# Side-chain replacements in a minibinder against a rhodanese-related sulfurtransferase

The target is a rhodanese-related sulfurtransferase from Pseudomonadota.

Target sequence: MDSISRLCAWFERKSVGQWHEDRGIKIDTIDNPGWSMKADLAGTGLQDKEFPEIRVERSQHDWFVARRNDQAFEAFGGPMNLNKMIECFLAWTE

Starting binder sequence: QSPKAQAVEQQAAFVKRFGESGPEAVLLFNEWLLDFVTGELSEEEFRRRTSELEAREAARLNQ

Modelled complex:
Amino acid sequence: MDSISRLCAWFERKSVGQWHEDRGIKIDTIDNPGWSMKADLAGTGLQDKEFPEIRVERSQHDWFVARRNDQAFEAFGGPMNLNKMIECFLAWTE
Amino acid sequence: QSPKAQAVEQQAAFVKRFGESGPEAVLLFNEWLLDFVTGELSEEEFRRRTSELEAREAARLNQ
């Protein structure tokens, strides 16, 4: 099952309750160029799960950062690294 | 618990134990973790590399 399908399945499981109201996942392009991903943590059961920052810099266009704060998982990276954000998030949540 | 989920927990434990003494080791661990969760590094090679790194950092910390 590919990364997008696995993320869809995760979202469907969390949407059974009331999570989808005012909460969700946002994926956007950024100027660097690249991608950002934000997943709200409230109501997911992940509020207290540790996630120390991951930072990888391989080149100007191949970079990746993932972290959490009290409200959200956040990831940023170069143009080819969207699937890495999804896989990193899903690995953490499983 | 999946091998990928175990690896993310292992990273958290590694950073807690070695983050101050071995910041360069944390960078290596994180590169290998990212490659593992995306399928670019095999589970066998990930475990081999991280085991060796952990042993090295534990030895340095206990000197």

All structures here are computed rather than measured, as is every verdict on whether a replacement strengthens, weakens or maintains binding.

## Trial 1: N62L

What does N62L, in the binder's third helix, do to the starting design?

It is predicted to be harmless, with no real gain. Neither asparagine nor leucine keeps up any contact with the target, which probably explains the indifference. The starting design remains the baseline.

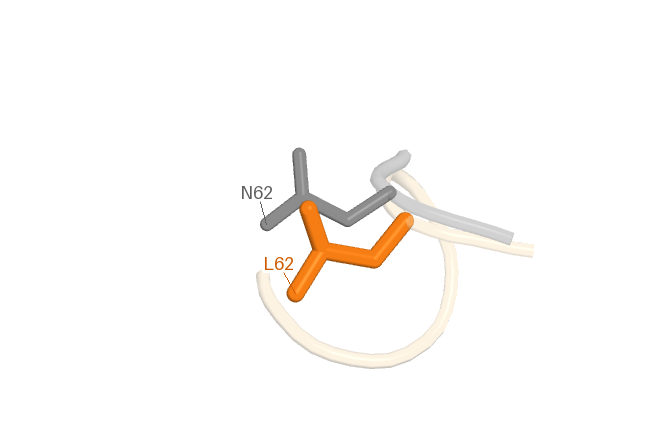
N62L, with no target residue near enough to draw; close-ups show the old side chain in gray, the new one in orange and target residues in blue. The close-ups each come from a single predicted structure, whose polar contacts are dashed; the text follows the consensus of the predictions, so the two can differ.

## Trial 2: V37Y

How does the binder fare with V37Y in its second helix?

Affinity is expected to fall sharply. Valine only grazes target E87, C88 and A91, whereas tyrosine rests against them. Binder D35 and E40 gain salt bridges to target K84, but in the first helix V8 leaves target F51, and Q11 and V15 leave target P52. The large ring may fit only by disturbing the neighboring helix, and it is not kept.

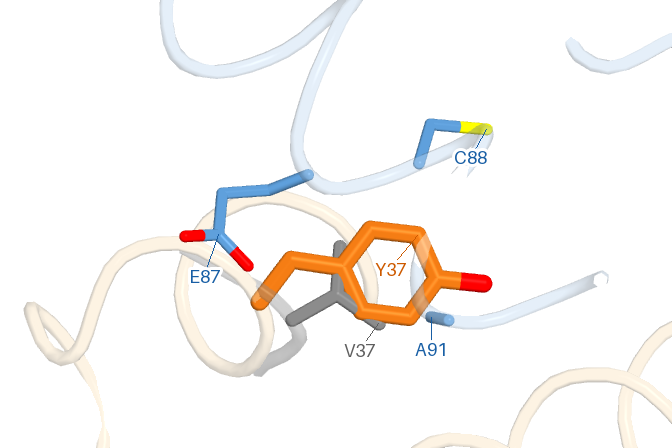
V37Y beside target E87, C88 and A91.

## Trial 3: K4V

What follows when K4V removes a charge from the first helix?

The replacement is predicted to be harmful and is dropped. Lysine lies near the like-charged target R6, but it also forms a salt bridge with E87 and touches A91. Valine meets target P52 instead, and the binder shifts, breaking the contacts of its V8 with target F51 and A91. The lysine may help set the binder's position.

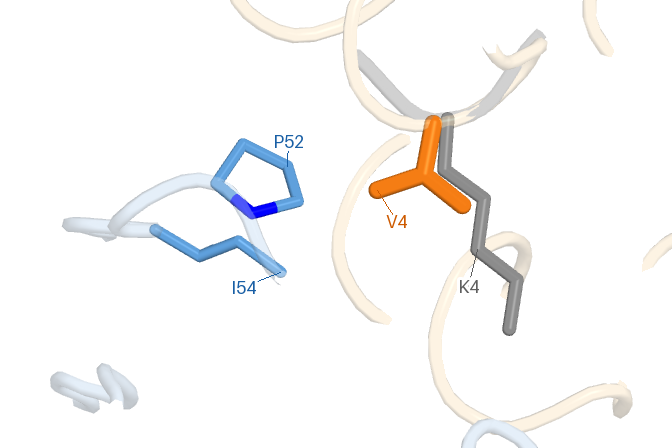
K4V with target P52 and I54, the old binder laid onto the new pose.

## Trial 4: V37I

Does the extra carbon of V37I make a difference?

It is expected to enhance affinity, and this design becomes the baseline. Isoleucine settles against target E87 and C88, which valine hardly reaches, while binder Q11 moves from target P52 to I54. A small nonpolar extension plausibly closes a gap while preserving valine's branched shape.

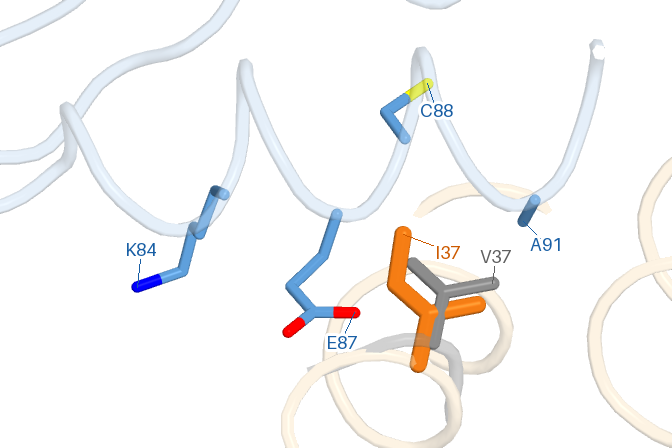
V37I with target K84, E87, C88 and A91.

## Trial 5: I37K

What happens when I37K puts lysine at the same position?

This is predicted to be very harmful. Isoleucine lies against target E87 and C88, but with lysine the binder cannot be placed reliably at all. Despite the nearby glutamate, burying a charge here is probably costly. Isoleucine stays.

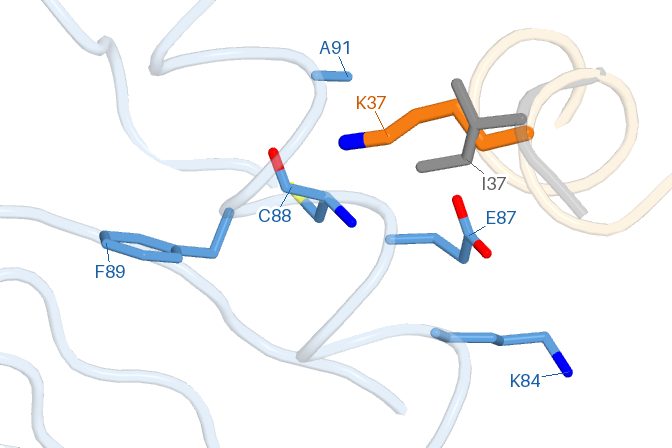
I37K laid onto the earlier design's pose, with target K84, E87, C88, F89 and A91.

## Trial 6: T38Y

How does T38Y, one step along the second helix, compare with the baseline?

It is expected to reduce affinity, so threonine is retained. Threonine touches target K84; tyrosine keeps that contact and adds target N83, and binder E40 gains a salt bridge to K84. These added contacts do not explain the decline.

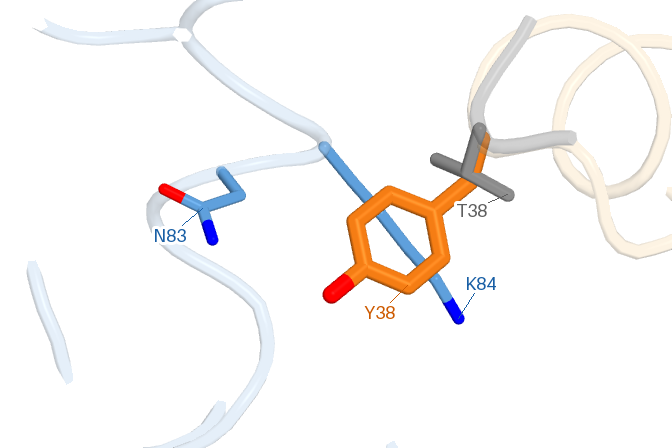
T38Y next to target N83 and K84.

## Trial 7: N30F

What comes of N30F, which trades an amide for a ring in the second helix?

A large loss of affinity is predicted, and the baseline stands. Asparagine sits against target I54, while phenylalanine spreads along that strand over I54, R55 and V56. A strand can present backbone groups that need polar partners, so covering it with a nonpolar ring may be unfavorable.

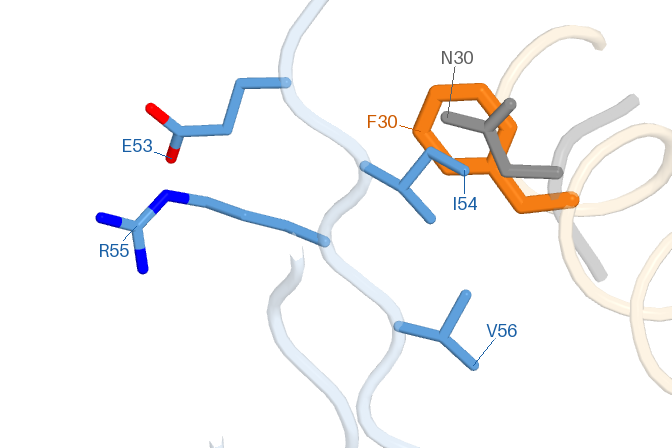
N30F alongside target E53, I54, R55 and V56.

## Trial 8: V8F

What is the effect of V8F in the first helix?

It is predicted to be helpful and joins I37 in the baseline. Valine touches target A91 and W92, and phenylalanine also reaches F51 and C88 in this largely nonpolar patch. Binder Q11 gains a hydrogen bond to the backbone of target P52, while binder K4 moves away from target R6 and E87 and onto A91. The benefit could come from the ring's contacts or from these surrounding adjustments.

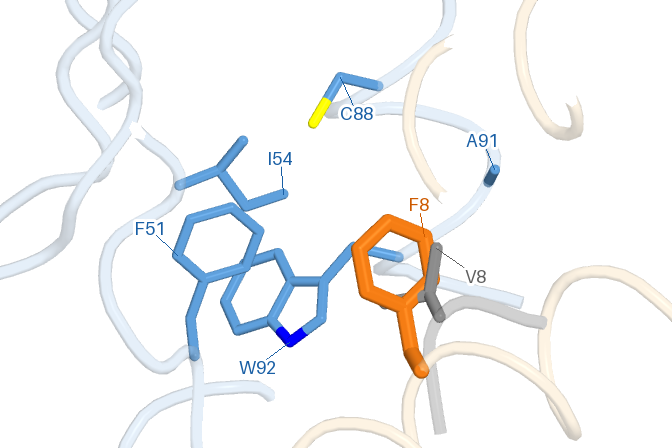
V8F among target F51, I54, C88, A91 and W92.

## Trial 9: L34I

Does L34I, an exchange of isomers in the second helix, matter?

Yes, it is expected to reduce affinity. Leucine contacts target V56 and F64, and isoleucine adds I54, K84 and C88. However, binder N30 loses its hydrogen bond to the backbone of target E53, and binder E31 its salt bridge with target R58. Branching closer to the backbone may seat the helix less well. Leucine is kept.

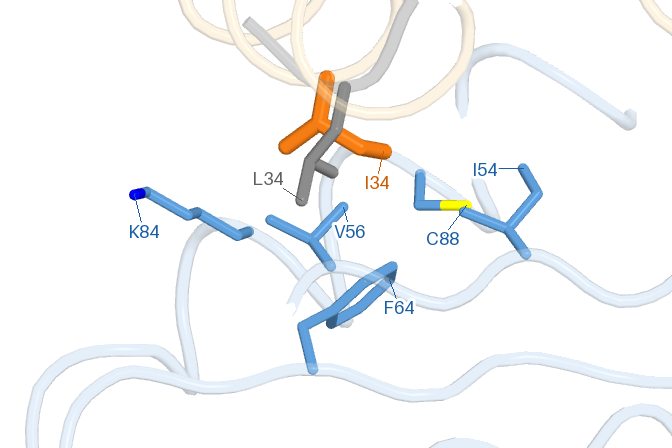
L34I with target I54, V56, F64, K84 and C88.

## Trial 10: Q11W

How does the design respond to Q11W in the first helix?

The replacement is predicted to be strongly harmful and is discarded. Glutamine touches target P52 and hydrogen-bonds to its backbone; tryptophan gives up that bond and lies across target F51, P52 and I54. The links from binder N30 and E31 to target E53 and R58 also break, and binder K4 approaches target R6. The bulky double ring may be hard to accommodate.

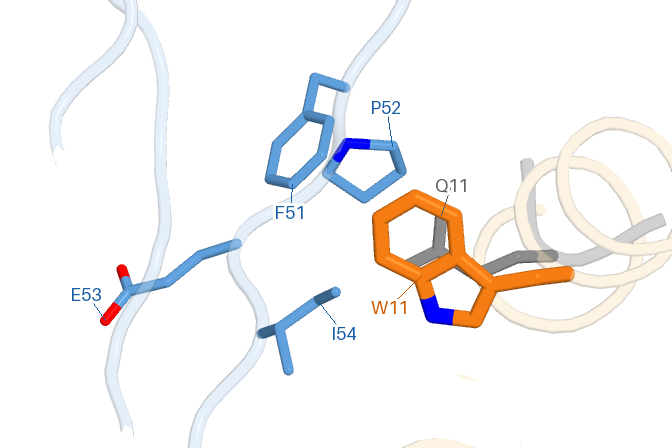
Q11W beside target F51, P52, E53 and I54.

## Trial 11: I37M

What does the unbranched side chain introduced by I37M do?

It is expected to reduce affinity greatly, so I37 remains. In the current baseline isoleucine meets target E87 and A91. Methionine holds only A91, and the salt bridge between binder E31 and target R58 disappears. Being nonpolar seems insufficient here without a compact, branched shape.

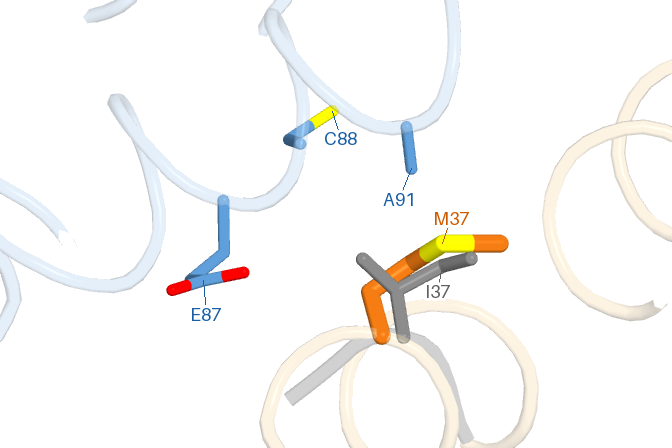
I37M near target E87, C88 and A91.

## Trial 12: Q11F

Where does Q11F leave the design?

It is predicted to be harmless, and the baseline is unchanged. Phenylalanine still touches target P52 but cannot hydrogen-bond to it. Binder F8 gains target P52 and I54, and binder N30 switches its hydrogen bond from the backbone of target E53 to that of R55. These adjustments may offset the losses, which include binder E31's salt bridge, in a way that the larger tryptophan does not allow.

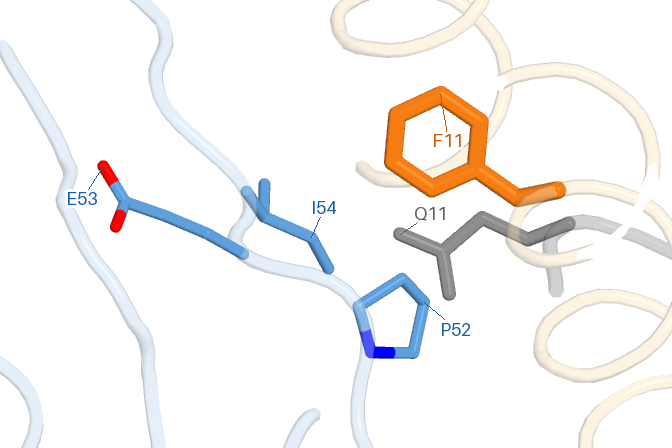
Q11F with target P52, E53 and I54.

## Trial 13: A12V

What results from A12V in the first helix?

Enhanced affinity is expected, and V12 is carried forward with F8 and I37. Alanine touches only target P52, whereas valine also reaches E50 in the same loop. With other contacts unchanged, the longer reach is the likely reason.

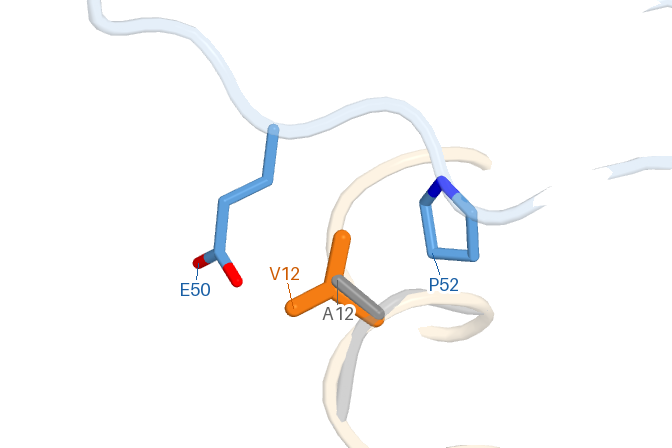
A12V next to target E50 and P52.

## Trial 14: F8S

What happens when F8S swaps the ring for a small polar group?

The swap is predicted to be harmless, though F8 stays in the baseline. Of target F51, C88, A91 and W92, serine retains only A91, and binder Q11 and N30 lose their hydrogen bonds to the target backbone. Binder K4 regains its salt bridge with target E87, which might compensate in part, but the contacts do not fully account for the result.

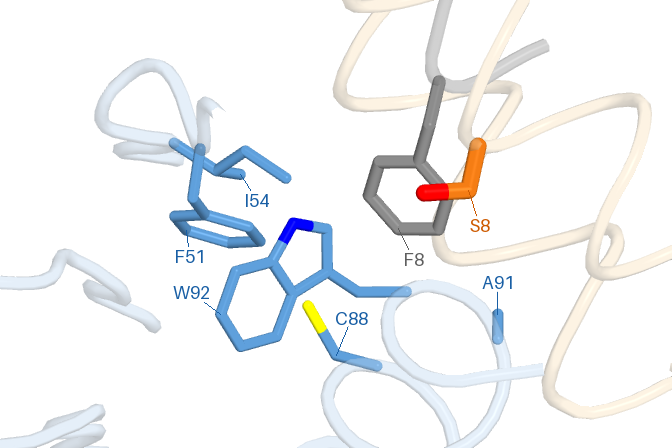
F8S among target F51, I54, C88, A91 and W92.

## Trial 15: L34K

How does L34K, with its positive charge, affect the binder?

It is predicted to be severely harmful and is not adopted. Leucine nestles against target V56, F64 and K84, while the lysine variant has no dependable modelled placement. A charge probably suits the nonpolar V56 and F64 poorly.

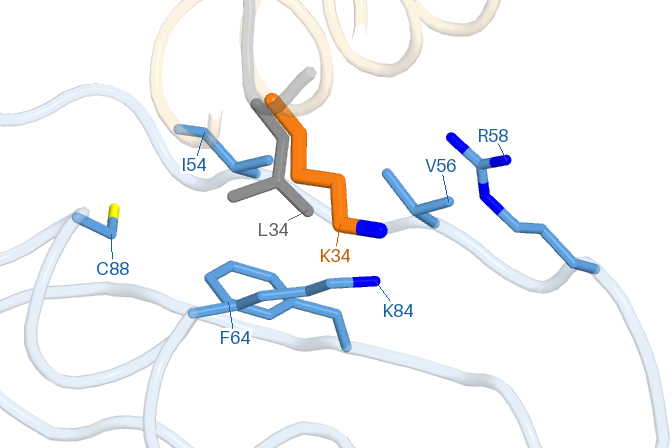
L34K with target I54, V56, R58, F64, K84 and C88.

## Trial 16: D35Y

What is the consequence of D35Y in the second helix?

A steep drop in affinity is expected, so aspartate stays. Its salt bridge with target R58 gives way to a tyrosine that leans on the arginine and hydrogen-bonds to it, and binder E31 no longer rests against R58. A neutral partner apparently cannot stand in for the charge pair.

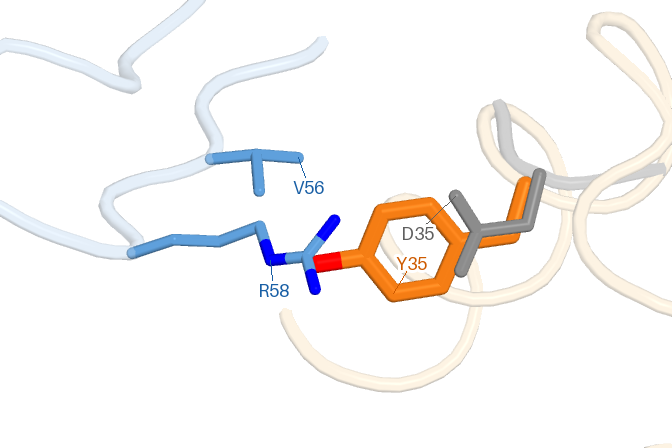
D35Y beside target V56 and R58.

## Trial 17: V12R

Does V12R alter the outlook?

Affinity is expected to stay about level, and valine is retained. Arginine keeps the contacts with target E50 and P52 and adds a hydrogen bond to the E50 backbone, while binder K16 loses its salt bridge to E50. Gain and loss may cancel.

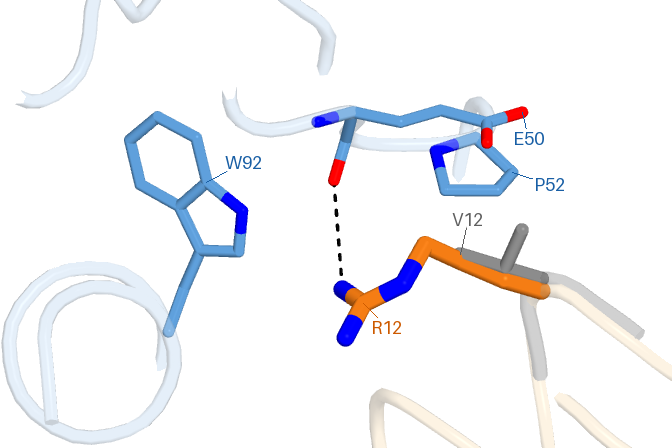
V12R near target E50, P52 and W92.

## Trial 18: L34E

What about a negative charge, introduced by L34E?

It is predicted to be highly harmful, and leucine remains. The contacts with target V56, F64 and K84 give way to a complex too uncertain to interpret. Since both charges fare badly, the likely problem is the loss of a nonpolar side chain at this spot.

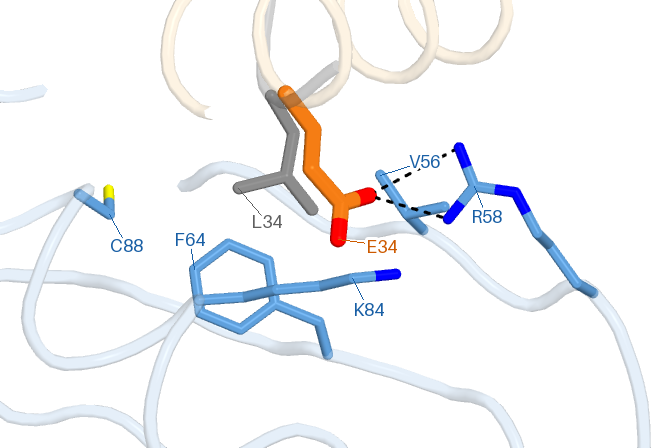
L34E with target V56, R58, F64, K84 and C88.

## Trial 19: A55E

What does A55E do in the third helix?

The prediction is that it is harmless, leaving the baseline as it is. Neither alanine nor glutamate has a lasting contact with the target, so the new charge presumably faces solvent.

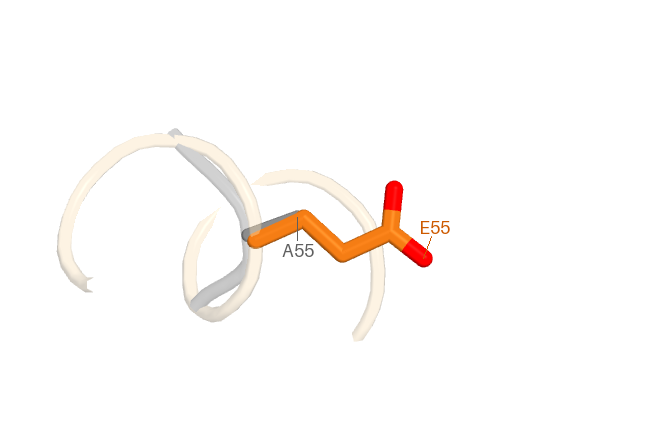
A55E, with no target residue close enough to be drawn.

## The resulting design: V8F/A12V/V37I

The best design overall carries V8F/A12V/V37I. Its interface is modelled with confidence, and it is predicted to bind far better than the starting design.

Final binder sequence: QSPKAQAFEQQVAFVKRFGESGPEAVLLFNEWLLDFITGELSEEEFRRRTSELEAREAARLNQ

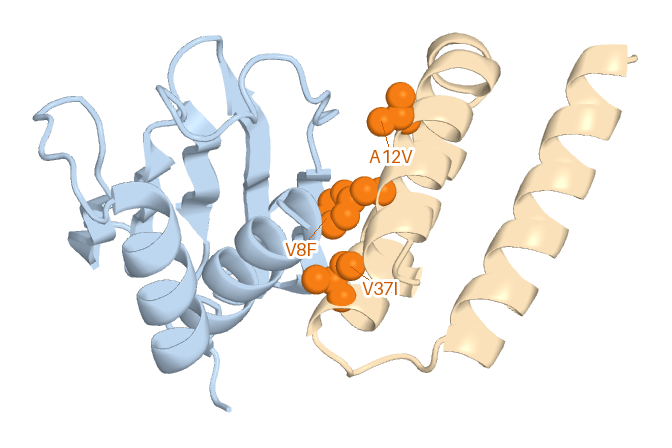
The whole final complex, with the target in pale blue, the binder in pale orange and the side chains of V8F/A12V/V37I as orange spheres.

## What this target wants from a binder

The predictions are most demanding along the binder's second helix. They favor leucine at 34, against target V56, F64 and K84, and isoleucine at 37, against the target helix around E87 and A91. They also favor keeping the small polar N30 beside target E53 and I54, the acidic D35 opposite target R58, and T38 at target K84.

The first helix allows more choice. Lysine is preferred to valine at 4. At 12, a side chain that reaches both target E50 and P52 is favored, whether valine or arginine. Phenylalanine improves on valine at 8, yet serine does about as well in a later baseline, so the ring does not appear essential. Position 11 accepts glutamine or phenylalanine, and the replacements at 55 and 62 in the third helix make little difference.

The predictions argue against charge or isoleucine at 34; lysine, methionine or tyrosine at 37; tryptophan at 11; and the aromatic rings tried at 30, 35 and 38. Several of these touch more of the target and still lower predicted affinity, so a side chain's shape and its effect on neighboring contacts appear to be better guides than reach alone.